The target was PTS sugar transporter subunit IIA, a bacterial protein.

Target sequence: MKLMDFLIPDAVEPNMKSTNKTDAIKELVALLKSAGAISNYDAVAKAILDREELGSTGIGEGIAVPHGKSELVDRVVAAFGRSEKGIDFQSEQDNIPARLIFLLVAPSGSSGPHLLALARISRLLRSKEFREKLLKSKSKSEILEIFRSED

Starting minibinder sequence: MSEEDEEFKKILRAIMREFERDIEEIRKEMEEAENNGESPDELKEYEMILRFLIYFLKDALDFFQ

Predicted structure:
């Protein structure tokens, strides 16, 4: 499974407006909805916010991966956002605000595809070069080029 | 739990083991850097993100069991 198999190109936001994690999750779910990747904003947002309540999905080092499962999606879909100022995801690992945010939602009936998508994102994020290219990017199209080249 | 789900969990665990091996290699590289009078700081940062990613993947595995 490659990143571009599940990342929705129209759901890439280089300049997030949100300043807190609840709004950040809502902002990225709204991108999935407007891109046509999901049919029900409220159900998907609730699923991810409910998961976030069980424990922060802030990885640390300026990264967060909010995620959840919904009966209303039939495949894994993801959005990406970059925050210039950073958003406090209350990571257990450090106090660095998240500037790179990958949001995922997967079908409820199986955990396998969801876990593979998280694993793929994690393997890309281990690269400091990948993270720095995203942080320095100027546009949605530049971010998509980075995704395609590293995939 | 389905047979397909169990296969995906095995793949996830294999990826976490891959990251653990990366950490072992990094620790050897840090020892060499210190022996050569070089700063290990960049290597420490790489180890830290790998540890965070392993923690994140373990949490995801437990959540979806």
């Amino acid at each position: 499974m490659k990143l571009m198999d599940f990342l929705i190109p129209d759901a890439v936001e280089p300049n997030m407006k949100s300043t807190n994690k609840t709004d950040a999750i809502k902002e990225l779910v709204a991108l999935l909805k407007s891109a046509g990747a999901i049919s029900n904003y409220d159900a998907v947002a609730k699923a991810i916010l409910d998961r976030e309540e069980l424990g922060s999905t802030g990885i640390g080092e300026g990264i967060a991966v909010p995620h959840g499962k919904s009966e209303l999606v039939d495949r894994v879909v993801a959005a990406f956002g970059r925050s210039e100022k950073g958003i406090d995801f209350q990571s257990e690992q450090d106090n660095i605000p998240a500037r790179l945010i990958f949001l995922l939602v997967a079908p409820s009936g199986s955990s396998g595809p969801h876990l593979l998508a998280l694993a793929r994102i994690s393997r890309l994020l281990r690269s400091k070069e990948f993270r720095e290219k995203l942080l320095k990017s100027k546009s949605k199209s530049e971010i998509l080029e980075i995704f395609r080249s590293e995939d | 739990m389905s047979e397909e789900d169990e296969e995906f969990k095995k793949i996830l665990r294999a990826i976490m083991r891959e990251f653990e091996r990366d950490i072992e290699e990094i620790r050897k590289e840090m020892e060499e850097a210190e022996n050569n009078g070089e700063s290990p700081d960049e290597l420490k940062e790489y180890e830290m993100i790998l540890r965070f990613l392993i923690y994140f993947l373990k949490d995801a595995l437990d959540f979806f069991q």

None of these binders was made or tested, and all structures and binding effects are computed predictions.

## Variant 1

The first variant combined D5T and F8A in the binder's first helix with F63Y in its second. The starting design had no reliable pose from which to read the old contacts. With these mutations in place, the binder was predicted to outbind it by far, and became the parent sequence.

T5 hydrogen-bonded to the backbone of target G112, A8 nestled against target G112, L115 and L116, and Y63 lay against target R51, L54 and H67 through K69. A small residue at position 8 may have let the helix approach closely, though no mutation was isolated.

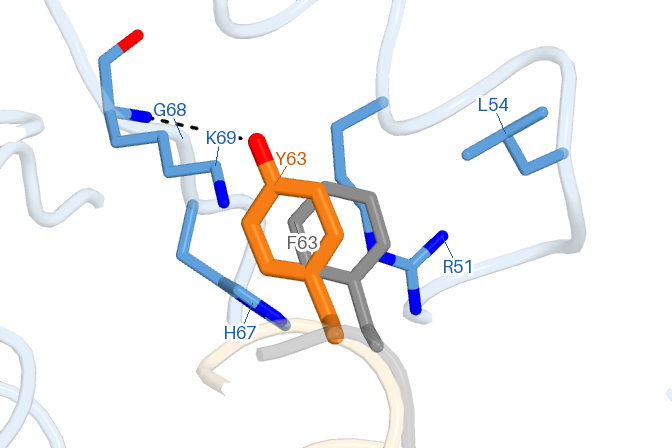
F63Y beside target R51, L54, H67, G68 and K69, with the old side chain gray, the new one orange and target residues blue. Each close-up shows one of several predicted models, with close polar atoms joined by dashes; some don't hold up in repeat predictions, and the text doesn't count them.

## Variant 2

Next came E4Q, E18L, I49V and Y63H. E4 had touched target P113, E18 had formed salt bridges with target R123 and R126, I49 had met target E61, and Y63 had covered the patch around target H67. The binder carrying these mutations was predicted to fall far below the parent sequence, which was kept.

No dependable pose emerged. Leucine cannot pair with arginines, and histidine offers less surface than tyrosine, so either could have contributed.

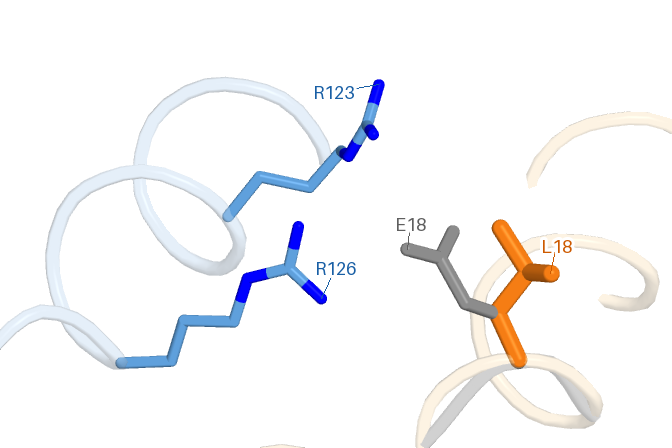
E18L near target R123 and R126, with the variant overlaid on the parent's pose.

## Variant 3

I49N, Y55L and F56M altered the second helix. I49 had rested on target E61, Y55 had hydrogen-bonded to target E92, and F56 had packed against target I59, V65, H67 and L118. The set was predicted to be detrimental to binding and was dropped.

N49 gained a hydrogen bond to target E61, but L55 only grazed target Q93. M56 touched target I59, V65 and S122, giving up H67 and L118. Flexible methionine may have filled this largely hydrophobic site less well than a ring.

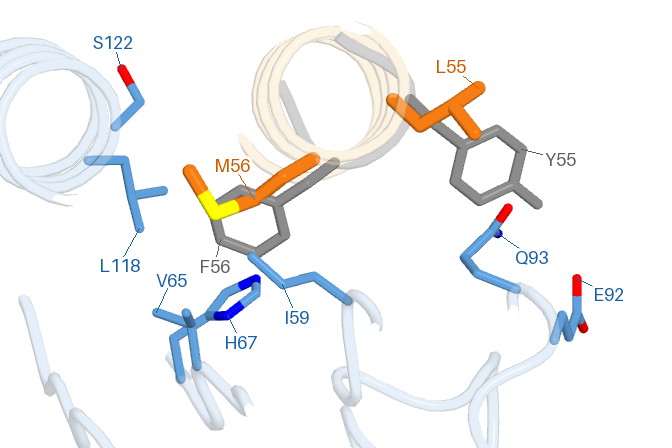
F56M and Y55L among target I59, V65, H67, E92, Q93, L118 and S122.

## Variant 4

E4M, L57F and Y63E replaced residues that had touched target P113, S122 and the H67 patch, respectively. With them in place, the modelled binder greatly underperformed the parent sequence, which stood.

The binder could no longer be placed reliably. Glutamate might seem suited to target R51 and K69, but it lacks a ring's broad packing surface. Crowding by F57 was another possible cause.

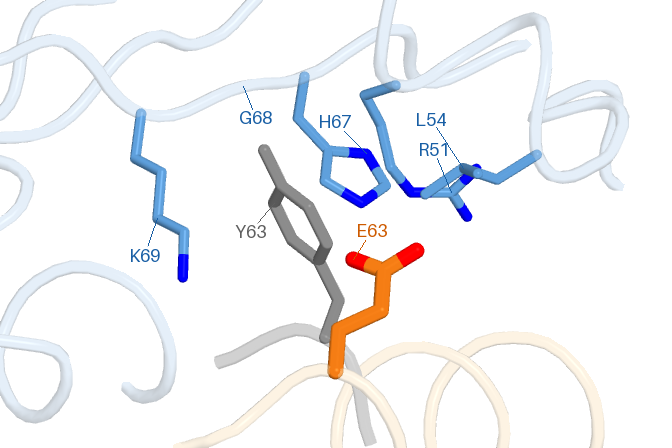
Y63E near target R51, L54, H67, G68 and K69, with the variant overlaid on the parent's pose.

## Variant 5

F64L changed a residue near the binder's C-terminus that had contacted target H67, K69, S111, H114 and L115. The binder carrying it was predicted to outperform the parent sequence by a wide margin, and took its place.

L64 packed against target H114 and L115 and made a backbone hydrogen bond to target S111, while binder L61 also reached target L115. The smaller side chain probably let the helix end settle more snugly, even though it touched fewer residues.

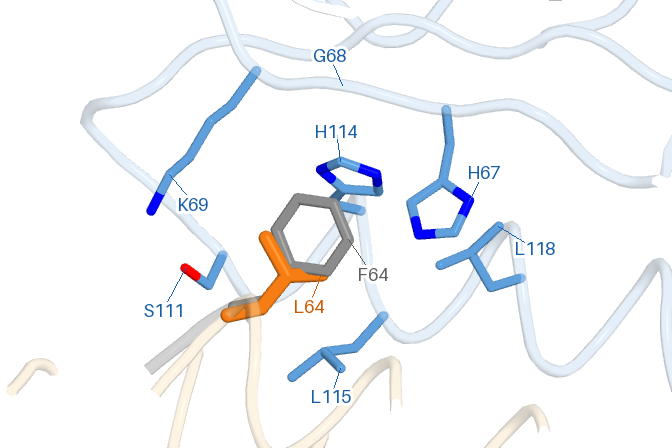
F64L beside target H67, G68, K69, S111, H114, L115 and L118.

## Variant 6

This variant carried I15V, M16I, F19Y and M48R. I15 had touched target R123, F19 had lain against target R123 and R126, M48 had brushed target E61, and M16 had no lasting contact. Together the mutations were predicted to benefit binding, and the variant became the parent sequence.

Y19 stayed against target R126 and added hydrogen bonds to target S122 and the R123 backbone, while R48 formed a salt bridge with target E61. V15 kept the old contact and I16 made none. The new polar interactions plausibly outweighed two losses, binder D22's salt bridge to target R126 and binder L61's packing on target L115.

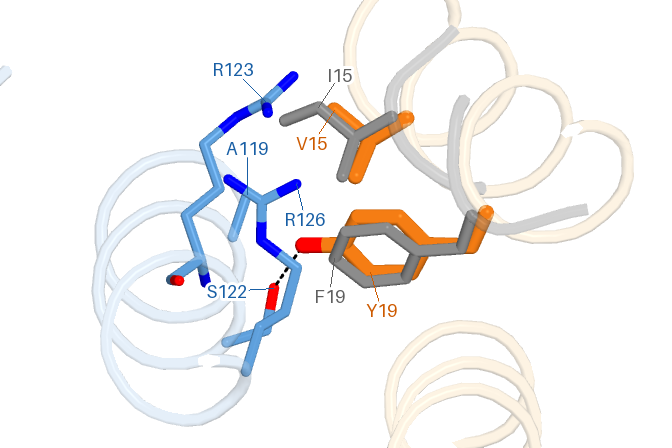
F19Y and I15V beside target A119, S122, R123 and R126.

## Variant 7

S2H, I11G, I49M and Y63R followed. S2 had been free of the target, I11 and I49 had touched target L116 and E61, and Y63 had covered the H67 patch, now also hydrogen-bonding to the target K69 backbone. With these mutations, the binder was expected to bind far more weakly than the parent sequence, and was discarded.

The pose shifted: G11 barely reached target L54, M49 met target S122, and R63 skimmed target E92. Binder A8 and F56 also lost contacts. Glycine removes packing and destabilizes helices, and arginine may have been repelled by target R51 and K69.

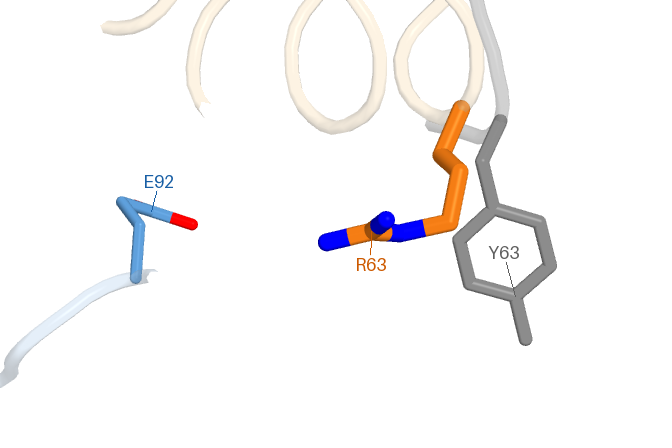
Y63R near target E92, with the parent overlaid on the variant's pose.

## Variant 8

M30I changed a first-helix residue with no lasting target contact. The binder carrying it roughly matched the parent sequence in predicted binding and was not adopted. I30 likewise stayed off the target, which probably explained the indifference.

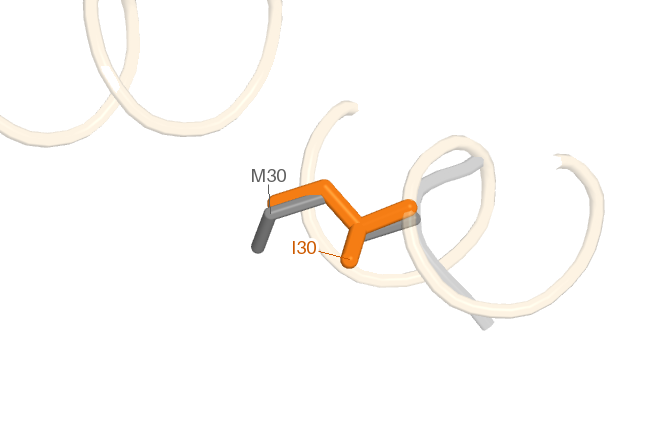
M30I, with no target residue close enough to be drawn.

## Variant 9

S2Y, K9W, E18T and E45Y were introduced together. S2 had no steady partner and K9 had grazed target L115, whereas E18 had formed salt bridges with target R123 and R126, and E45 with target K128. The combination was predicted to be strongly detrimental and was rejected.

Y2 and T18 had no steady contacts. W9 packed against target L115, and Y45 against target E61, K128 and R131, hydrogen-bonding to the last. Binder D22 and D59 gained salt bridges too, yet these additions apparently could not replace two glutamates facing a basic surface.

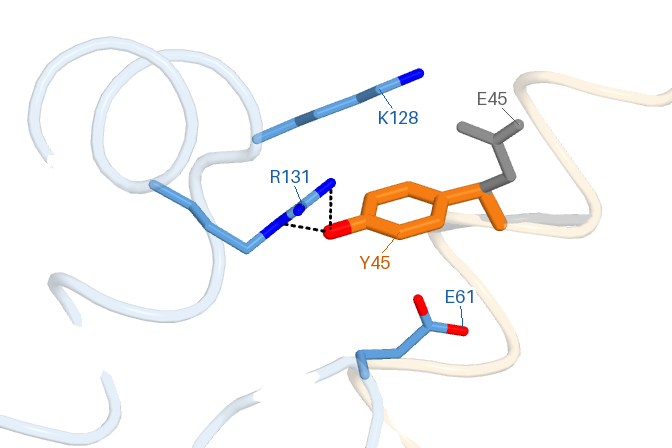
E45Y beside target E61, K128 and R131.

## Variant 10

D22E lengthened a side chain that had barely reached target R126. With it in place, the binder was predicted to match the parent sequence, which was retained. E22 formed a salt bridge with that arginine, but an exposed ion pair may add little when binder E18 already supplies one.

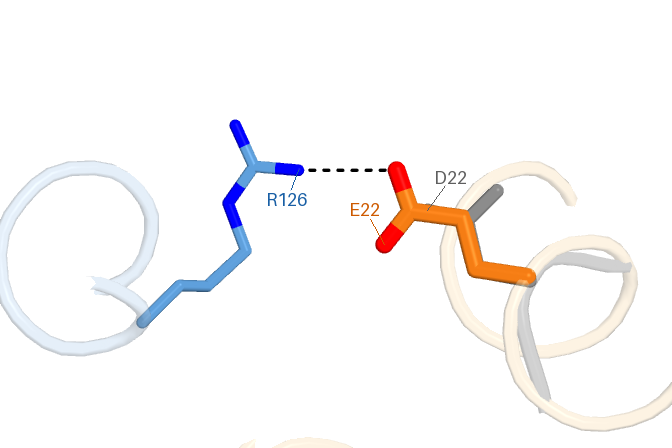
D22E beside target R126.

## Variant 11

I49V trimmed a residue that had packed against target E61. The binder carrying it showed about the same computed binding as the parent sequence, which stayed. V49 preserved the contact, and binder E45 gained a salt bridge to target R131. The extra methyl group seemed dispensable, making I49V an unlikely cause of variant 2's decline.

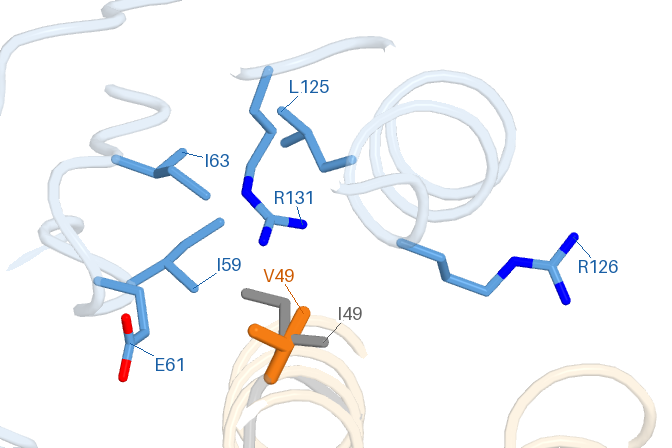
I49V among target I59, E61, I63, L125, R126 and R131.

## Variant 12

T5V, F56Q and L57V came next. T5 had hydrogen-bonded to the target G112 backbone, F56 had occupied the site around target I59 and V65, and L57 had touched target S122. These mutations were predicted to be highly detrimental and were not kept.

No trustworthy pose remained. Valine lacks threonine's hydroxyl, glutamine is a polar substitute at a greasy site, and V57 is shorter and less helix-friendly than leucine. Their individual effects could not be separated.

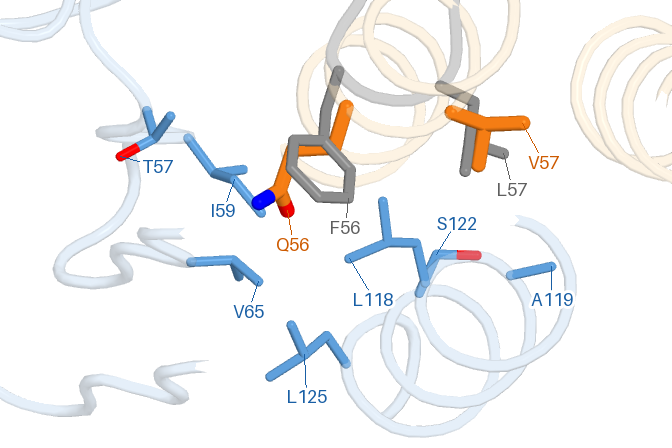
F56Q and L57V near target I59, V65, L118, A119, S122 and L125, with the variant overlaid on the parent's pose.

## Variant 13

L53P altered the middle of the second helix, where leucine had packed against target I59, S122, L125 and R126. With it in place, the binder was predicted to trail far behind the parent sequence, and was set aside.

P53 only brushed target I59, and binder Y19, E45 and Y46 each lost an interaction, although D22 and R48 each gained one. Proline probably both emptied a hydrophobic site and distorted the helix, since it cannot donate a backbone hydrogen bond.

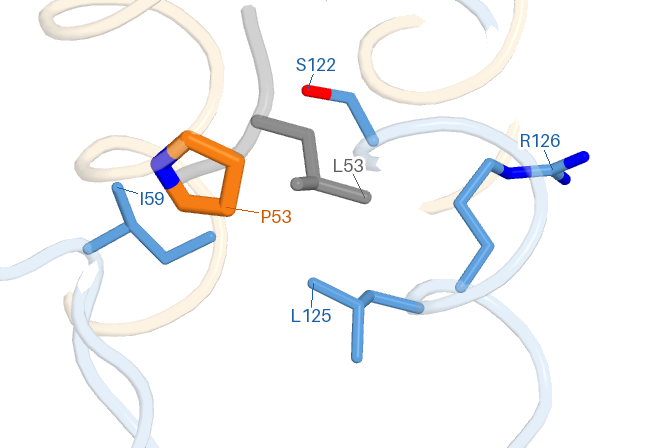
L53P beside target I59, S122, L125 and R126.

## Variant 14

Y46K replaced a ring that had rested on target R126. The binder carrying it was predicted to bind about as well as the parent sequence, which remained unchanged. K46 made no lasting contact, and target R126 switched its salt bridge from binder E18 to D22. The ring's contribution was therefore probably minor.

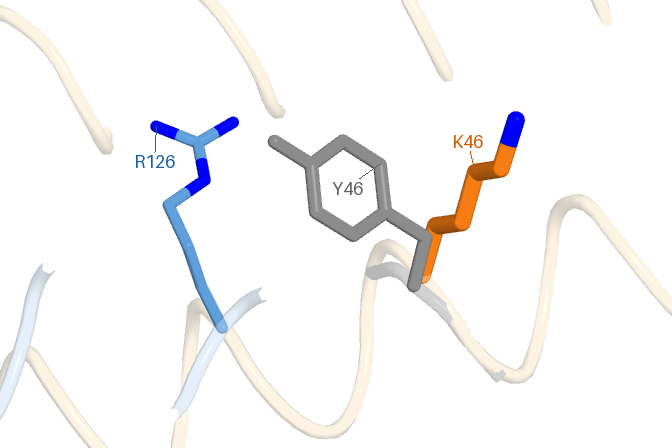
Y46K near target R126.

## Variant 15

This variant combined Y19M, L53G and A60G. Y19 had engaged target S122, R123 and R126, L53 had packed between target I59 and L125, and A60 had lightly touched target L115 and L118. The set was predicted to harm binding severely and was dropped.

No reliable pose was found. Methionine could not reproduce the tyrosine's hydrogen bonds, and two glycines likely loosened the helix while removing packing surface.

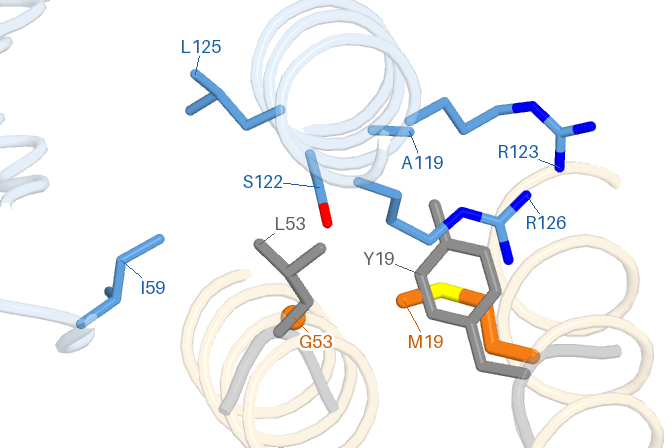
Y19M and L53G near target I59, A119, S122, R123, L125 and R126, with the variant overlaid on the parent's pose.

## Variant 16

K9R, R48K and Y63F were made together. K9 had grazed target L115, R48 had paired with target E61, and Y63 had covered the H67 patch and hydrogen-bonded to the target K69 backbone. With these mutations, the modelled binder was about level with the parent sequence, which was kept.

R9 still grazed target L115, K48 preserved the salt bridge, and binder D59 gained one with target R51. F63 retained most of the packing without the hydrogen bond, suggesting that the ring mattered more than its hydroxyl.

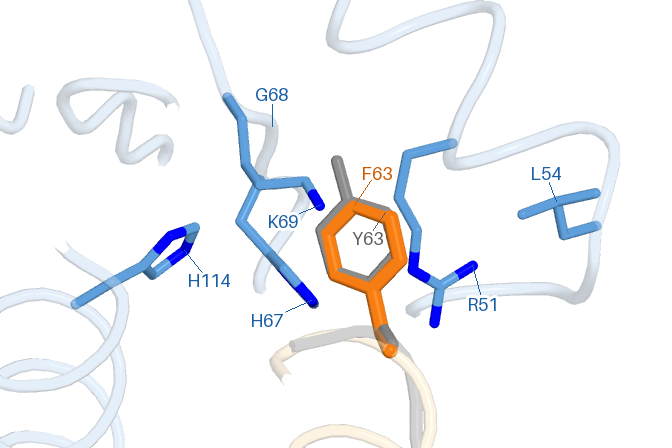
Y63F beside target R51, L54, H67, G68, K69 and H114.

## Variant 17

Y55N, D59Q and L61M followed. Y55 had hydrogen-bonded to target E92, while D59 and L61 had only skimmed target R51 and L115, respectively. The binder carrying them was predicted to match the parent sequence and was not carried forward.

All three new residues touched the target only lightly, while binder K9 and L57 gained packing on target L115 and A119. The hydrogen bond to target E92 seemed expendable, which pointed toward F56M or I49N as the problem in variant 3.

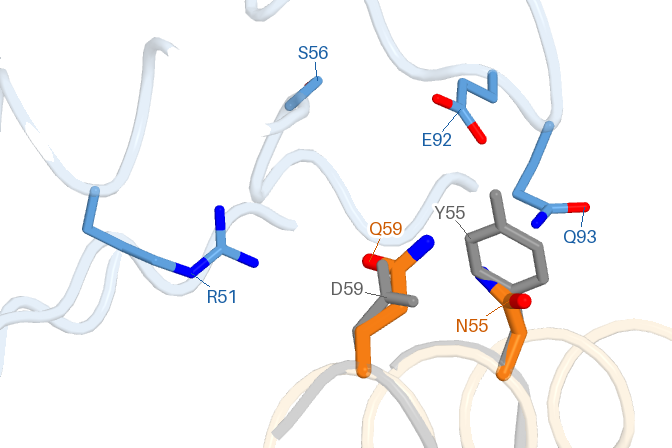
Y55N and D59Q near target R51, S56, E92 and Q93.

## Variant 18

F52G removed a ring that had lain against target I59, G60, E61 and Q93. The mutation was predicted to be roughly neutral for binding and was not adopted.

G52 barely reached target I59 and Q93, and binder Y55 lost its hydrogen bond. Binder D22 and E45 gained salt bridges to target R126 and R131, but the contacts did not clearly explain why so large a loss was tolerated.

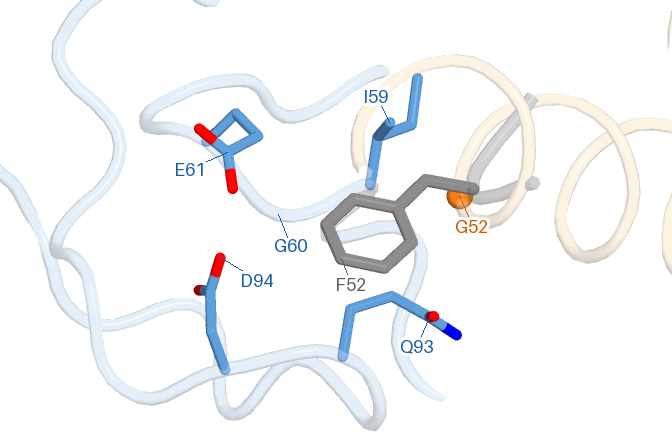
F52G beside target I59, G60, E61, Q93 and D94.

## What the predictions favored

The best design was variant 6, predicted to bind far better than the start. It carried D5T, F8A, I15V, M16I, F19Y, M48R, F63Y and F64L.

Final sequence: MSEETEEAKKILRAVIREYERDIEEIRKEMEEAENNGESPDELKEYERILRFLIYFLKDALDYLQ

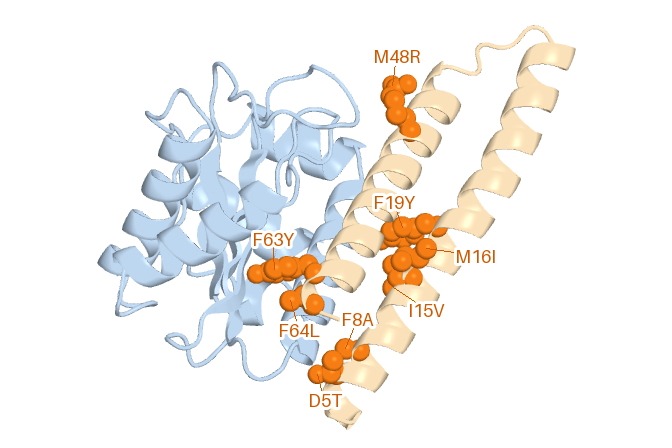
The final complex, with the target pale blue, the binder pale orange and side chains that differ from the start as orange spheres.

The predictions favored hydrophobic packing along the binder's second helix: leucine at 53 against target I59 and L125, phenylalanine at 56 against target V65 and L118, tyrosine or phenylalanine at 63 over the target H67 patch, and leucine at 64 against target H114 and L115. The first helix met target G112 and L116 with threonine at 5, a small residue at 8 and isoleucine at 11.

Around this core, the favored designs placed glutamates at 18 and 45 opposite target R123, R126 and K128, a hydrogen-bonding tyrosine at 19, and a positive residue at 48 opposite target E61. Binder positions 22, 30, 46, 52 and 55 tolerated the replacements tried, and 49 accepted valine.

The clearest things to avoid were proline at 53 and the bulkier phenylalanine at 64. Glycine at 11 or 53, loss of the ring at 56, histidine or charged residues at 63, and removal of the two glutamates also accompanied weaker predicted binding, though always alongside other mutations.